User: The target is [ribosomal protein bS18]-alanine N-acetyltransferase from Gemmatimonadota.

Target sequence: MRLAKPSDISAVHAIEQEVFADPWSTQDFRDCLASDAIFLVVESVEQVAGYVVAIDAADEGEILNLAVAPQSRRHGLGHTLVRRVLEALTGRGARAIYLEVRESNAPARRLYATHGFREVGRRQQYYRRPVEDAIVLRLDA

Starting binder sequence: QNFEELKKEFEELVERFYERFKERFEDDPEQYNERLKELEEIVSAAEEELSKVEDEEEKEREAKRYIKYLSIFFLKHIMPQQ

This is the structural model for those sequences.
Amino acid sequence: MRLAKPSDISAVHAIEQEVFADPWSTQDFRDCLASDAIFLVVESVEQVAGYVVAIDAADEGEILNLAVAPQSRRHGLGHTLVRRVLEALTGRGARAIYLEVRESNAPARRLYATHGFREVGRRQQYYRRPVEDAIVLRLDA
Amino acid sequence: QNFEELKKEFEELVERFYERFKERFEDDPEQYNERLKELEEIVSAAEEELSKVEDEEEKEREAKRYIKYLSIFFLKHIMPQQ
Repeated sequence: MRLAKPSDISAVHAIEQEVFADPWSTQDFRDCLASDAIFLVVESVEQVAGYVVAIDAADEGEILNLAVAPQSRRHGLGHTLVRRVLEALTGRGARAIYLEVRESNAPARRLYATHGFREVGRRQQYYRRPVEDAIVLRLDA
Repeated sequence: QNFEELKKEFEELVERFYERFKERFEDDPEQYNERLKELEEIVSAAEEELSKVEDEEEKEREAKRYIKYLSIFFLKHIMPQQ
């Protein structure tokens, strides 16, 4: 696990496009690198295999994006990304950490539940491409 | 960094945010208008609250807080959370 760098963006974006129906752009990832956001990558065999992006304000954190390349999924990398981003957020003073996921994303919801996230709300039609509710999850750190 | 430098940083971020809204929501005018309205509310609130602060150190702290909030809003809302 390491901080993302500009040369990672094309690999990160390739995973993003493979995993998500409404993917972020390369510019979106560049904007995260130019900010105070937490942007971590995990490598497998010298290639980017997953990433996580998070932000914090005051004593709250928010995970904005987390993905693992489909060919790398069965090796616990999702759990590694969650543990490391939670360490980074709590190291910055976050005491409550939030995220949203598509209602239909059962694997992500199980991943986060394993780490102690609980459902605290829903946002109707938050996702637009395609339209779907978001489930809001919270962890008390 | 003094207040004038922070004010320019805030203004540049707002302009960048308008440009990114155009790029991101090019084919979705309803989302464009919704996000633009939210951005304008943040900008208006920042301008109003900063105009009330007379102490220079407090004004600088508040400006940094609004820059952080604007950055969070930008990252949180310009892209769907994945």

Expert: All structures and binding outcomes here are computed predictions, and none is measured experimentally.

User: The first candidate puts tyrosine in place of the binder's Arg20, histidine in place of Phe74 and isoleucine in place of Met79. What happens?

Expert: On the target, Arg20 forms salt bridges with Asp28 and Asp31, Phe74 rests against Asp31, and Met79 against Trp24 and Asp28. Computed binding goes down sharply, with no reliable pose. Losing a positive charge beside two aspartates may contribute.

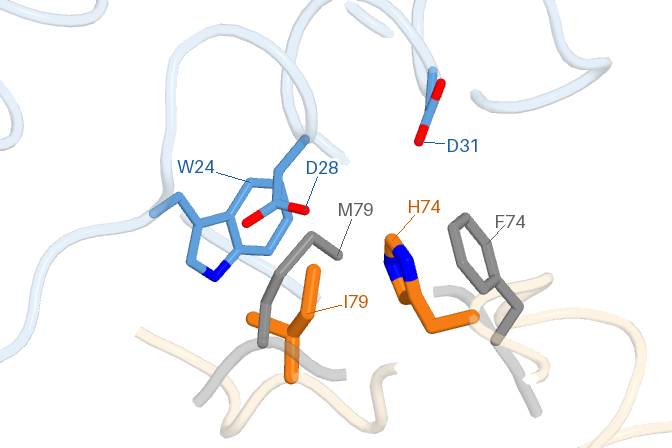
Isoleucine in place of Met79 and histidine in place of Phe74, with old side chains gray, new ones orange, and target Trp24, Asp28 and Asp31 blue. These views use one predicted model apiece and draw its polar contacts as dashes; a bond that most other predictions lack is treated as absent in the text.

User: What about glycine in place of both Arg24 and Pro80?

Expert: Arg24 has no steady partner, while Pro80 touches the target's Trp24 and Tyr127 and hydrogen-bonds to Trp24 through its backbone. Predicted affinity decreases greatly, and placement becomes uncertain. Glycines may loosen both the first helix and the tail.

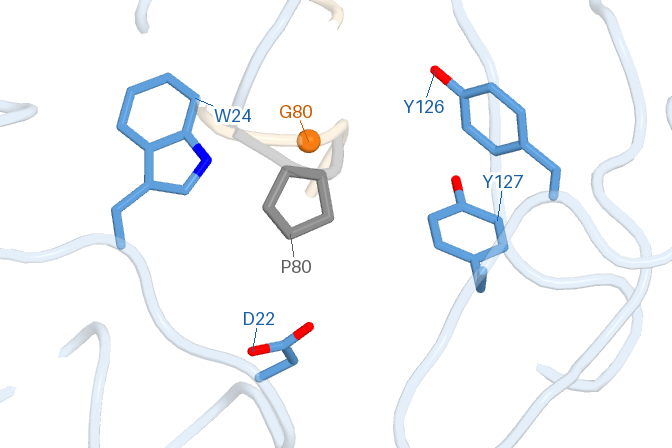
Glycine in place of Pro80, near target Trp24, Tyr126 and Tyr127.

User: Arginine in place of Leu75?

Expert: Leu75 lies against the target's Asp31 and Cys32. Computed binding goes far down, leaving no dependable pose. Despite the nearby acid, this spot probably suits a compact hydrophobic group better than a long charged one.

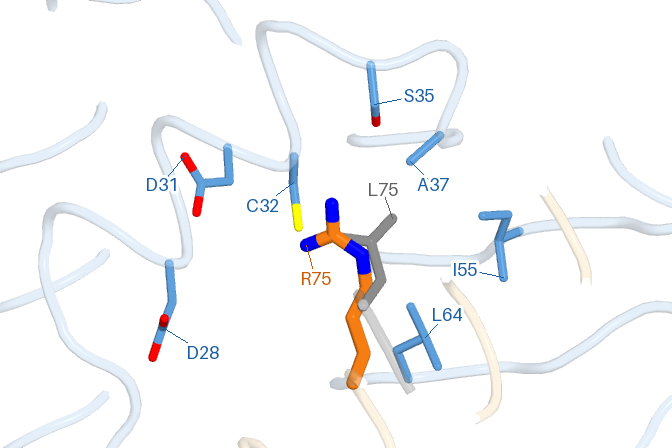
Arginine in place of Leu75, near target Asp31, Cys32 and Ile55.

User: Histidine in place of Arg20, methionine in place of Gln81 and leucine in place of Gln82?

Expert: Besides Arg20's salt bridges, this involves Gln81's hydrogen bonds to target Glu62 and Glu100, and Gln82's to Glu16. Predicted affinity decreases steeply, and the pose is unresolved. Neither methionine nor leucine can donate those side-chain bonds, a plausible cost.

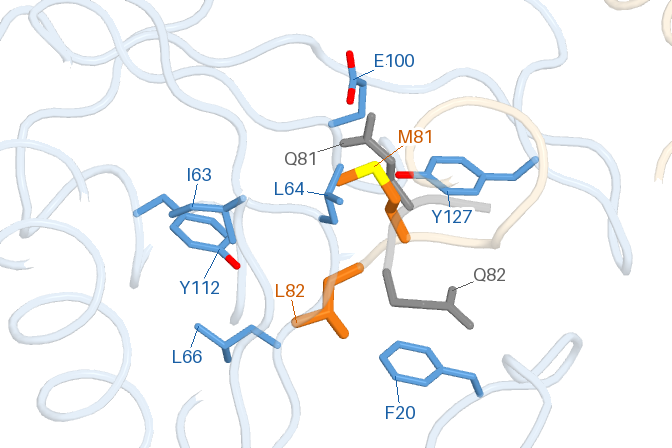
Leucine in place of Gln82 and methionine in place of Gln81, near target Phe20, Leu64 and Glu100.

User: Threonine in place of Lys68, tyrosine in place of Phe74 and phenylalanine in place of Lys76?

Expert: The lysines pair with target Asp56 and Glu62 respectively, and Phe74 meets Asp31. Computed binding goes down heavily, without a trustworthy pose. Removing positive charges from this acidic interface is a likely cause.

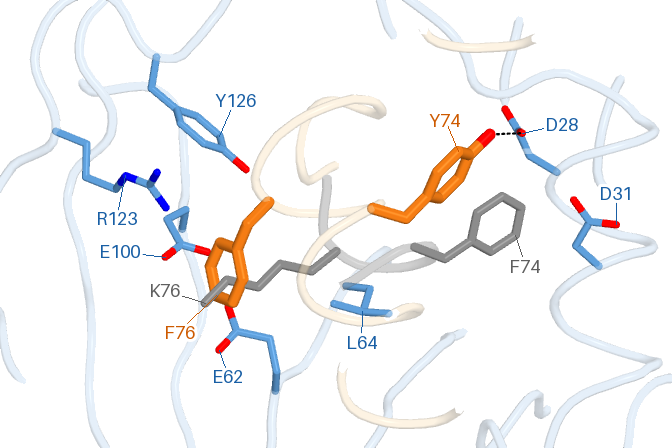
Phenylalanine in place of Lys76 and tyrosine in place of Phe74, near target Asp31 and Glu62.

User: Tryptophan in place of Gln82 alone?

Expert: Gln82 hydrogen-bonds to target Glu16 and nestles among Phe20, Trp24 and Asn65. Predicted affinity decreases sharply, and no clear pose emerges. The double ring is probably too bulky there.

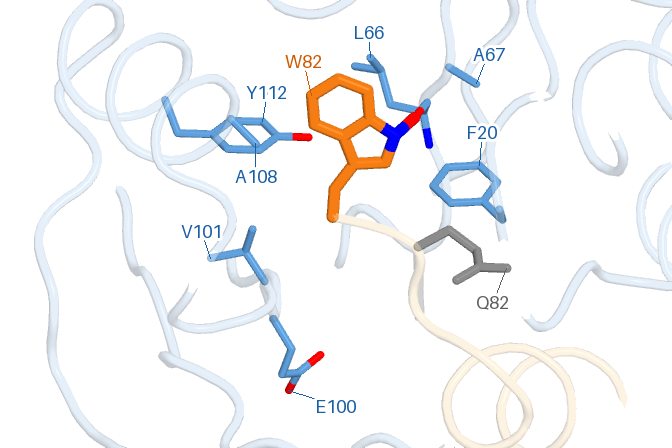
Tryptophan in place of Gln82, near target Phe20, Leu66 and Tyr112.

User: Valine in place of Arg24 and alanine in place of Phe74?

Expert: Only Phe74 has a steady target contact, Asp31. Computed binding goes down, though less drastically, and the pose is doubtful. Alanine offers little packing surface, and valine may weaken the helix.

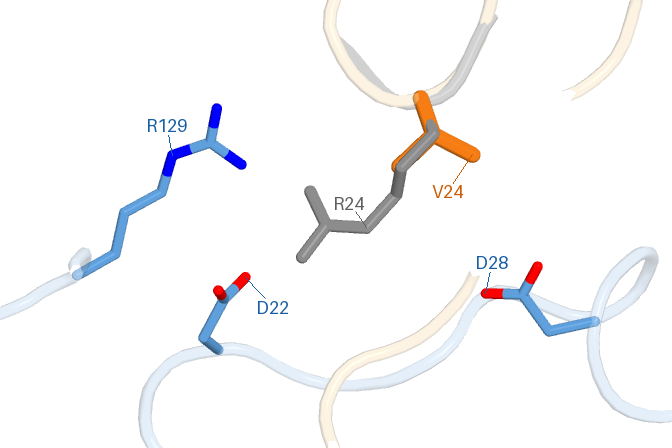
Valine in place of Arg24, overlaid on the earlier pose near target Asp22, Asp28 and Arg129.

User: Glutamine in place of Arg20, glutamate in place of Asp27 and valine in place of Lys68?

Expert: Arg20 and Lys68 pair with target aspartates, while Asp27 has no regular partner. Predicted affinity decreases greatly, with no credible placement. Again, lost charge pairing may be responsible.

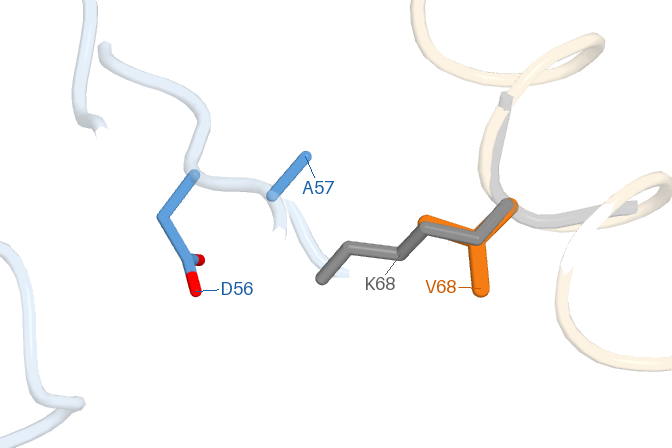
Valine in place of Lys68, overlaid on the earlier pose near target Asp56 and Ala57.

User: Leucine in place of Met79?

Expert: Met79 leans on target Trp24 and Asp28. Computed binding goes up, making this the best design so far. Leucine keeps both contacts, perhaps fitting the tryptophan with less flexibility. Elsewhere, Gln81 gains a hydrogen bond to the target's Glu100 backbone, while Lys68 loses its salt bridge and Leu75 its Cys32 contact.

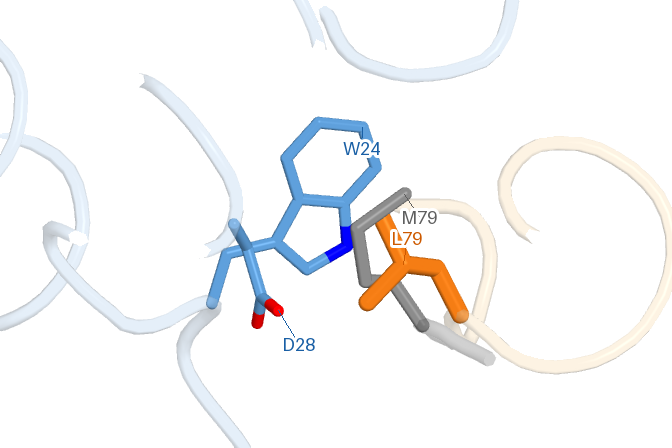
Leucine in place of Met79, beside target Trp24 and Asp28.

User: On that design, arginine in place of Lys76, lysine in place of Gln81 and histidine in place of Gln82?

Expert: Lys76 now only grazes target Ile55 and Glu62, while the glutamines hydrogen-bond to Glu62, Glu100 and Glu16. Predicted affinity increases, and all three swaps carry forward. Arg76 reaches Ile55 and forms a salt bridge with Glu62. His82 retains the Glu16 bond, whereas Lys81 touches only Tyr126. Added positive charge may help, but no swap is tested separately.

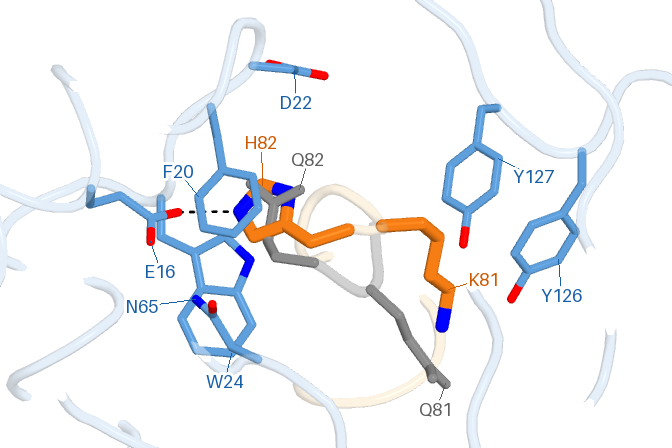
Histidine in place of Gln82 and lysine in place of Gln81, near target Glu16, Phe20 and Tyr126.

User: Arginine in place of Pro80 and tryptophan in place of His82?

Expert: Both contact target Trp24, and His82 also holds Glu16, Phe20 and Asn65. Computed binding goes down steeply. The pose shifts and both new residues merely brush the target, suggesting again that tryptophan does not fit.

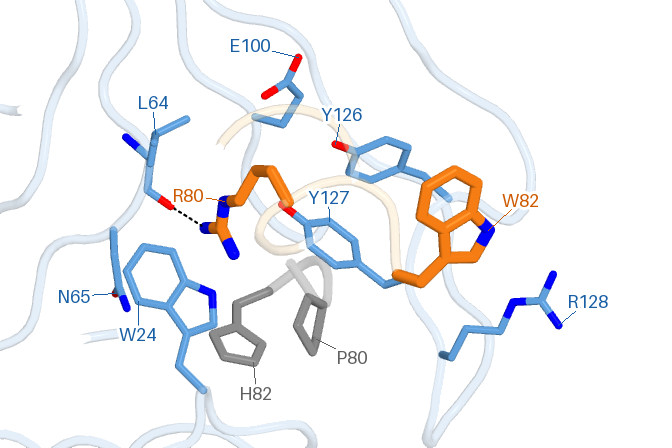
Tryptophan in place of His82 and arginine in place of Pro80, near target Trp24, Tyr127 and Arg128, with the old binder overlaid on the new pose.

User: Glutamine in place of Arg65, alanine in place of Phe74 and arginine in place of His82?

Expert: Arg65 has no steady partner, Phe74 now rests on target Asp28, and His82 bonds to Glu16. Predicted affinity decreases greatly. Ala74 loses contact and Arg82 keeps only target Phe20, so either loss could matter.

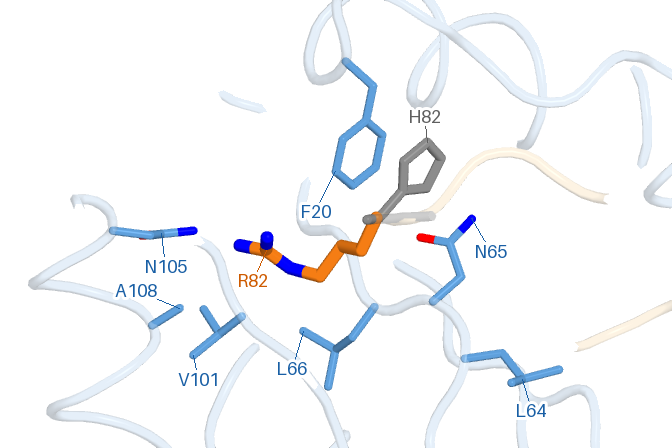
Arginine in place of His82, near target Phe20, Leu64 and Asn65.

User: Aspartate in place of Lys68, isoleucine in place of Pro80 and tyrosine in place of Lys81?

Expert: Lys68 skims target Asp36, Pro80 meets Trp24, and Lys81 meets Tyr126. Computed binding goes far down. Ile80 and Tyr81 both gain contacts, but Asp68 sits near the target's Asp36. That repulsion, with two positive charges gone, may outweigh the gains.

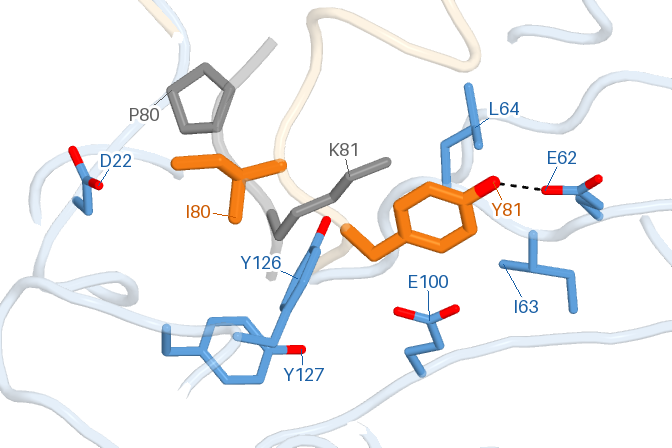
Tyrosine in place of Lys81 and isoleucine in place of Pro80, near target Glu62, Tyr126 and Tyr127.

User: Leucine in place of Ser71, with isoleucine in place of Pro80?

Expert: Ser71 hardly reaches target Ser35, and Pro80 sits against Trp24. Predicted affinity increases, so both join the best design so far. Leu71 covers target Asp31, Ala34 and Ser35. Ile80 keeps the backbone bond to Trp24 and lies against Tyr126 and Tyr127. Both plausibly bury more hydrophobic surface.

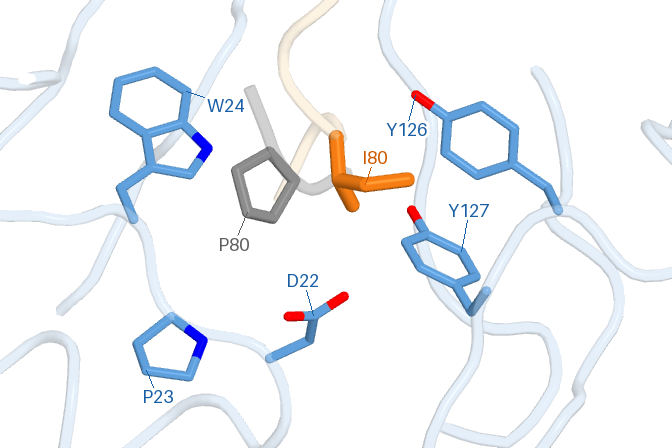
Isoleucine in place of Pro80, beside target Trp24, Tyr126 and Tyr127.

User: Tyrosine in place of Leu13 and alanine in place of Leu75?

Expert: Leu13 has no lasting target contact, while Leu75 touches Cys32. Computed binding goes down sharply. Tyr13 scarcely reaches the target, and Ala75 trades Cys32 for Ile55. Neighboring binder residues lose contacts too, so the helix may sit less well.

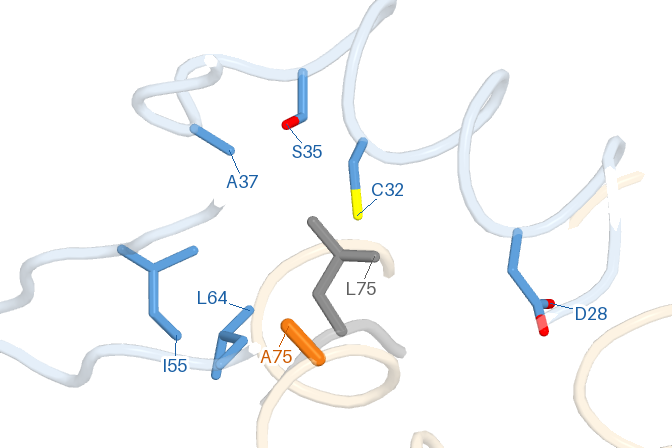
Alanine in place of Leu75, near target Cys32, Ile55 and Leu64.

User: Valine in place of both Leu13 and Arg24, and histidine in place of Leu75?

Expert: Leu13 has no target partner, Arg24 grazes Tyr126, and Leu75 meets Cys32. Predicted affinity decreases steeply. His75 touches target Ile55 and Leu64 instead, and Leu71 loses part of its hold. A polar ring may suit this spot poorly, though the valines could contribute.

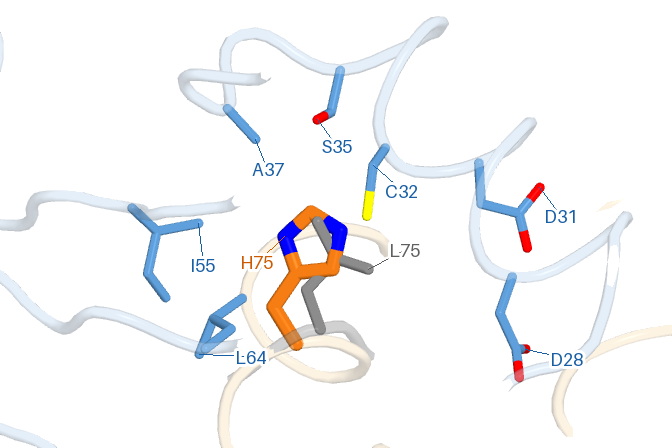
Histidine in place of Leu75, near target Cys32, Ile55 and Leu64.

User: Methionine in place of Phe21, glutamine in place of Arg65 and proline in place of Leu79?

Expert: Only Leu79 steadily touches the target, at Trp24 and Asp28. Computed binding goes up, and all three are kept. Pro79 stays on Trp24, and Lys81 gains a salt bridge with target Glu100. Proline may brace the tail, although the other swaps could act indirectly.

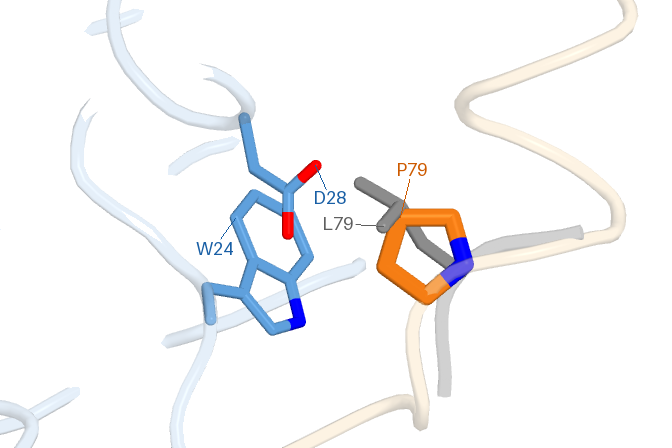
Proline in place of Leu79, beside target Trp24 and Asp28.

User: Asparagine in place of Asp27, methionine in place of Leu71 and leucine in place of Phe74?

Expert: Asp27 brushes target Arg128, Leu71 covers Asp31, Ala34 and Ser35, and Phe74 meets Asp28. Predicted affinity decreases greatly. Asn27 has no partner, Met71 misses Ala34, and Leu74 moves to Asp31. These modest changes do not clearly explain the drop.

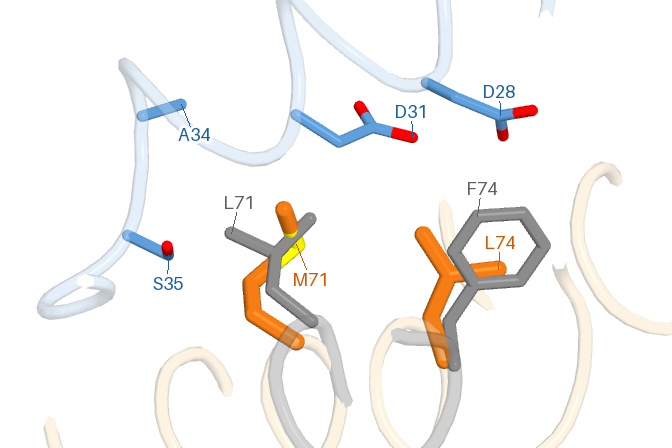
Methionine in place of Leu71 and leucine in place of Phe74, near target Asp28, Asp31, Ala34 and Ser35.

User: Leucine in place of Ile78?

Expert: Ile78 makes no steady contact with the target. Computed binding goes down heavily. Leucine makes none either, but Arg76 loses its salt bridge to target Glu62. Isoleucine's branching may help position its neighbors.

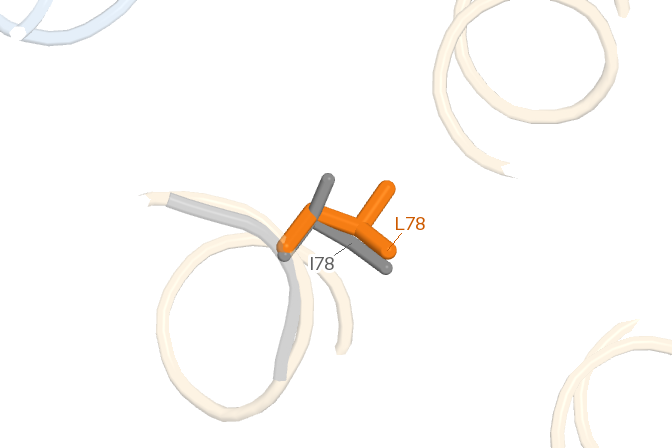
Leucine in place of Ile78, with no target residue close enough to draw.

User: Which design is best overall?

Expert: The one carrying Met21, Gln65, Leu71, Arg76, Pro79, Ile80, Lys81 and His82. Its predicted affinity is far above the start's, and its interface is modelled confidently.

Final sequence: QNFEELKKEFEELVERFYERMKERFEDDPEQYNERLKELEEIVSAAEEELSKVEDEEEKEREAKQYIKYLLIFFLRHIPIKH

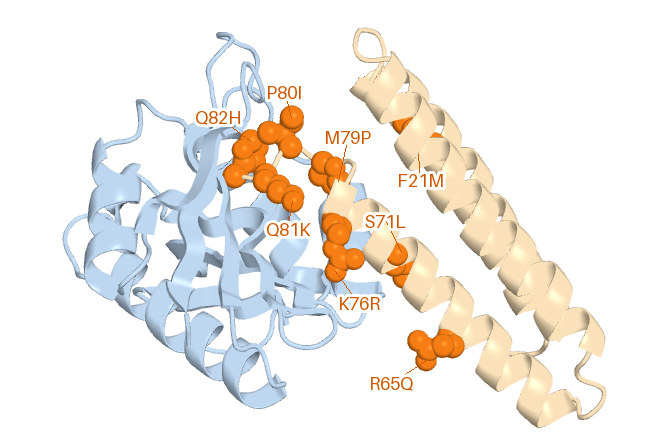
The final complex, with the target pale blue, the binder pale orange and changed side chains as orange spheres.

User: What does this target want from a binder?

Expert: The predictions favor positive side chains facing its acids: binder Arg16 with target Asp31, Arg20 with Asp28, Lys68 with Asp36, Arg76 with Glu62, and Lys81 with Glu62 and Glu100. They also favor hydrophobic packing from the binder's third helix through Leu71, Ile72, Phe74 and Leu75.

In the tail, they favor Pro79 against target Trp24, Ile80 against Tyr126 and Tyr127, and a moderately sized hydrogen-bonding residue such as histidine at 82, facing Glu16. Single swaps argue against arginine at binder position 75, tryptophan at 82 and leucine at 78. Combined swaps suggest, less firmly, avoiding glycine at 80, replacing Phe74, or removing positive charge at 20 and 68.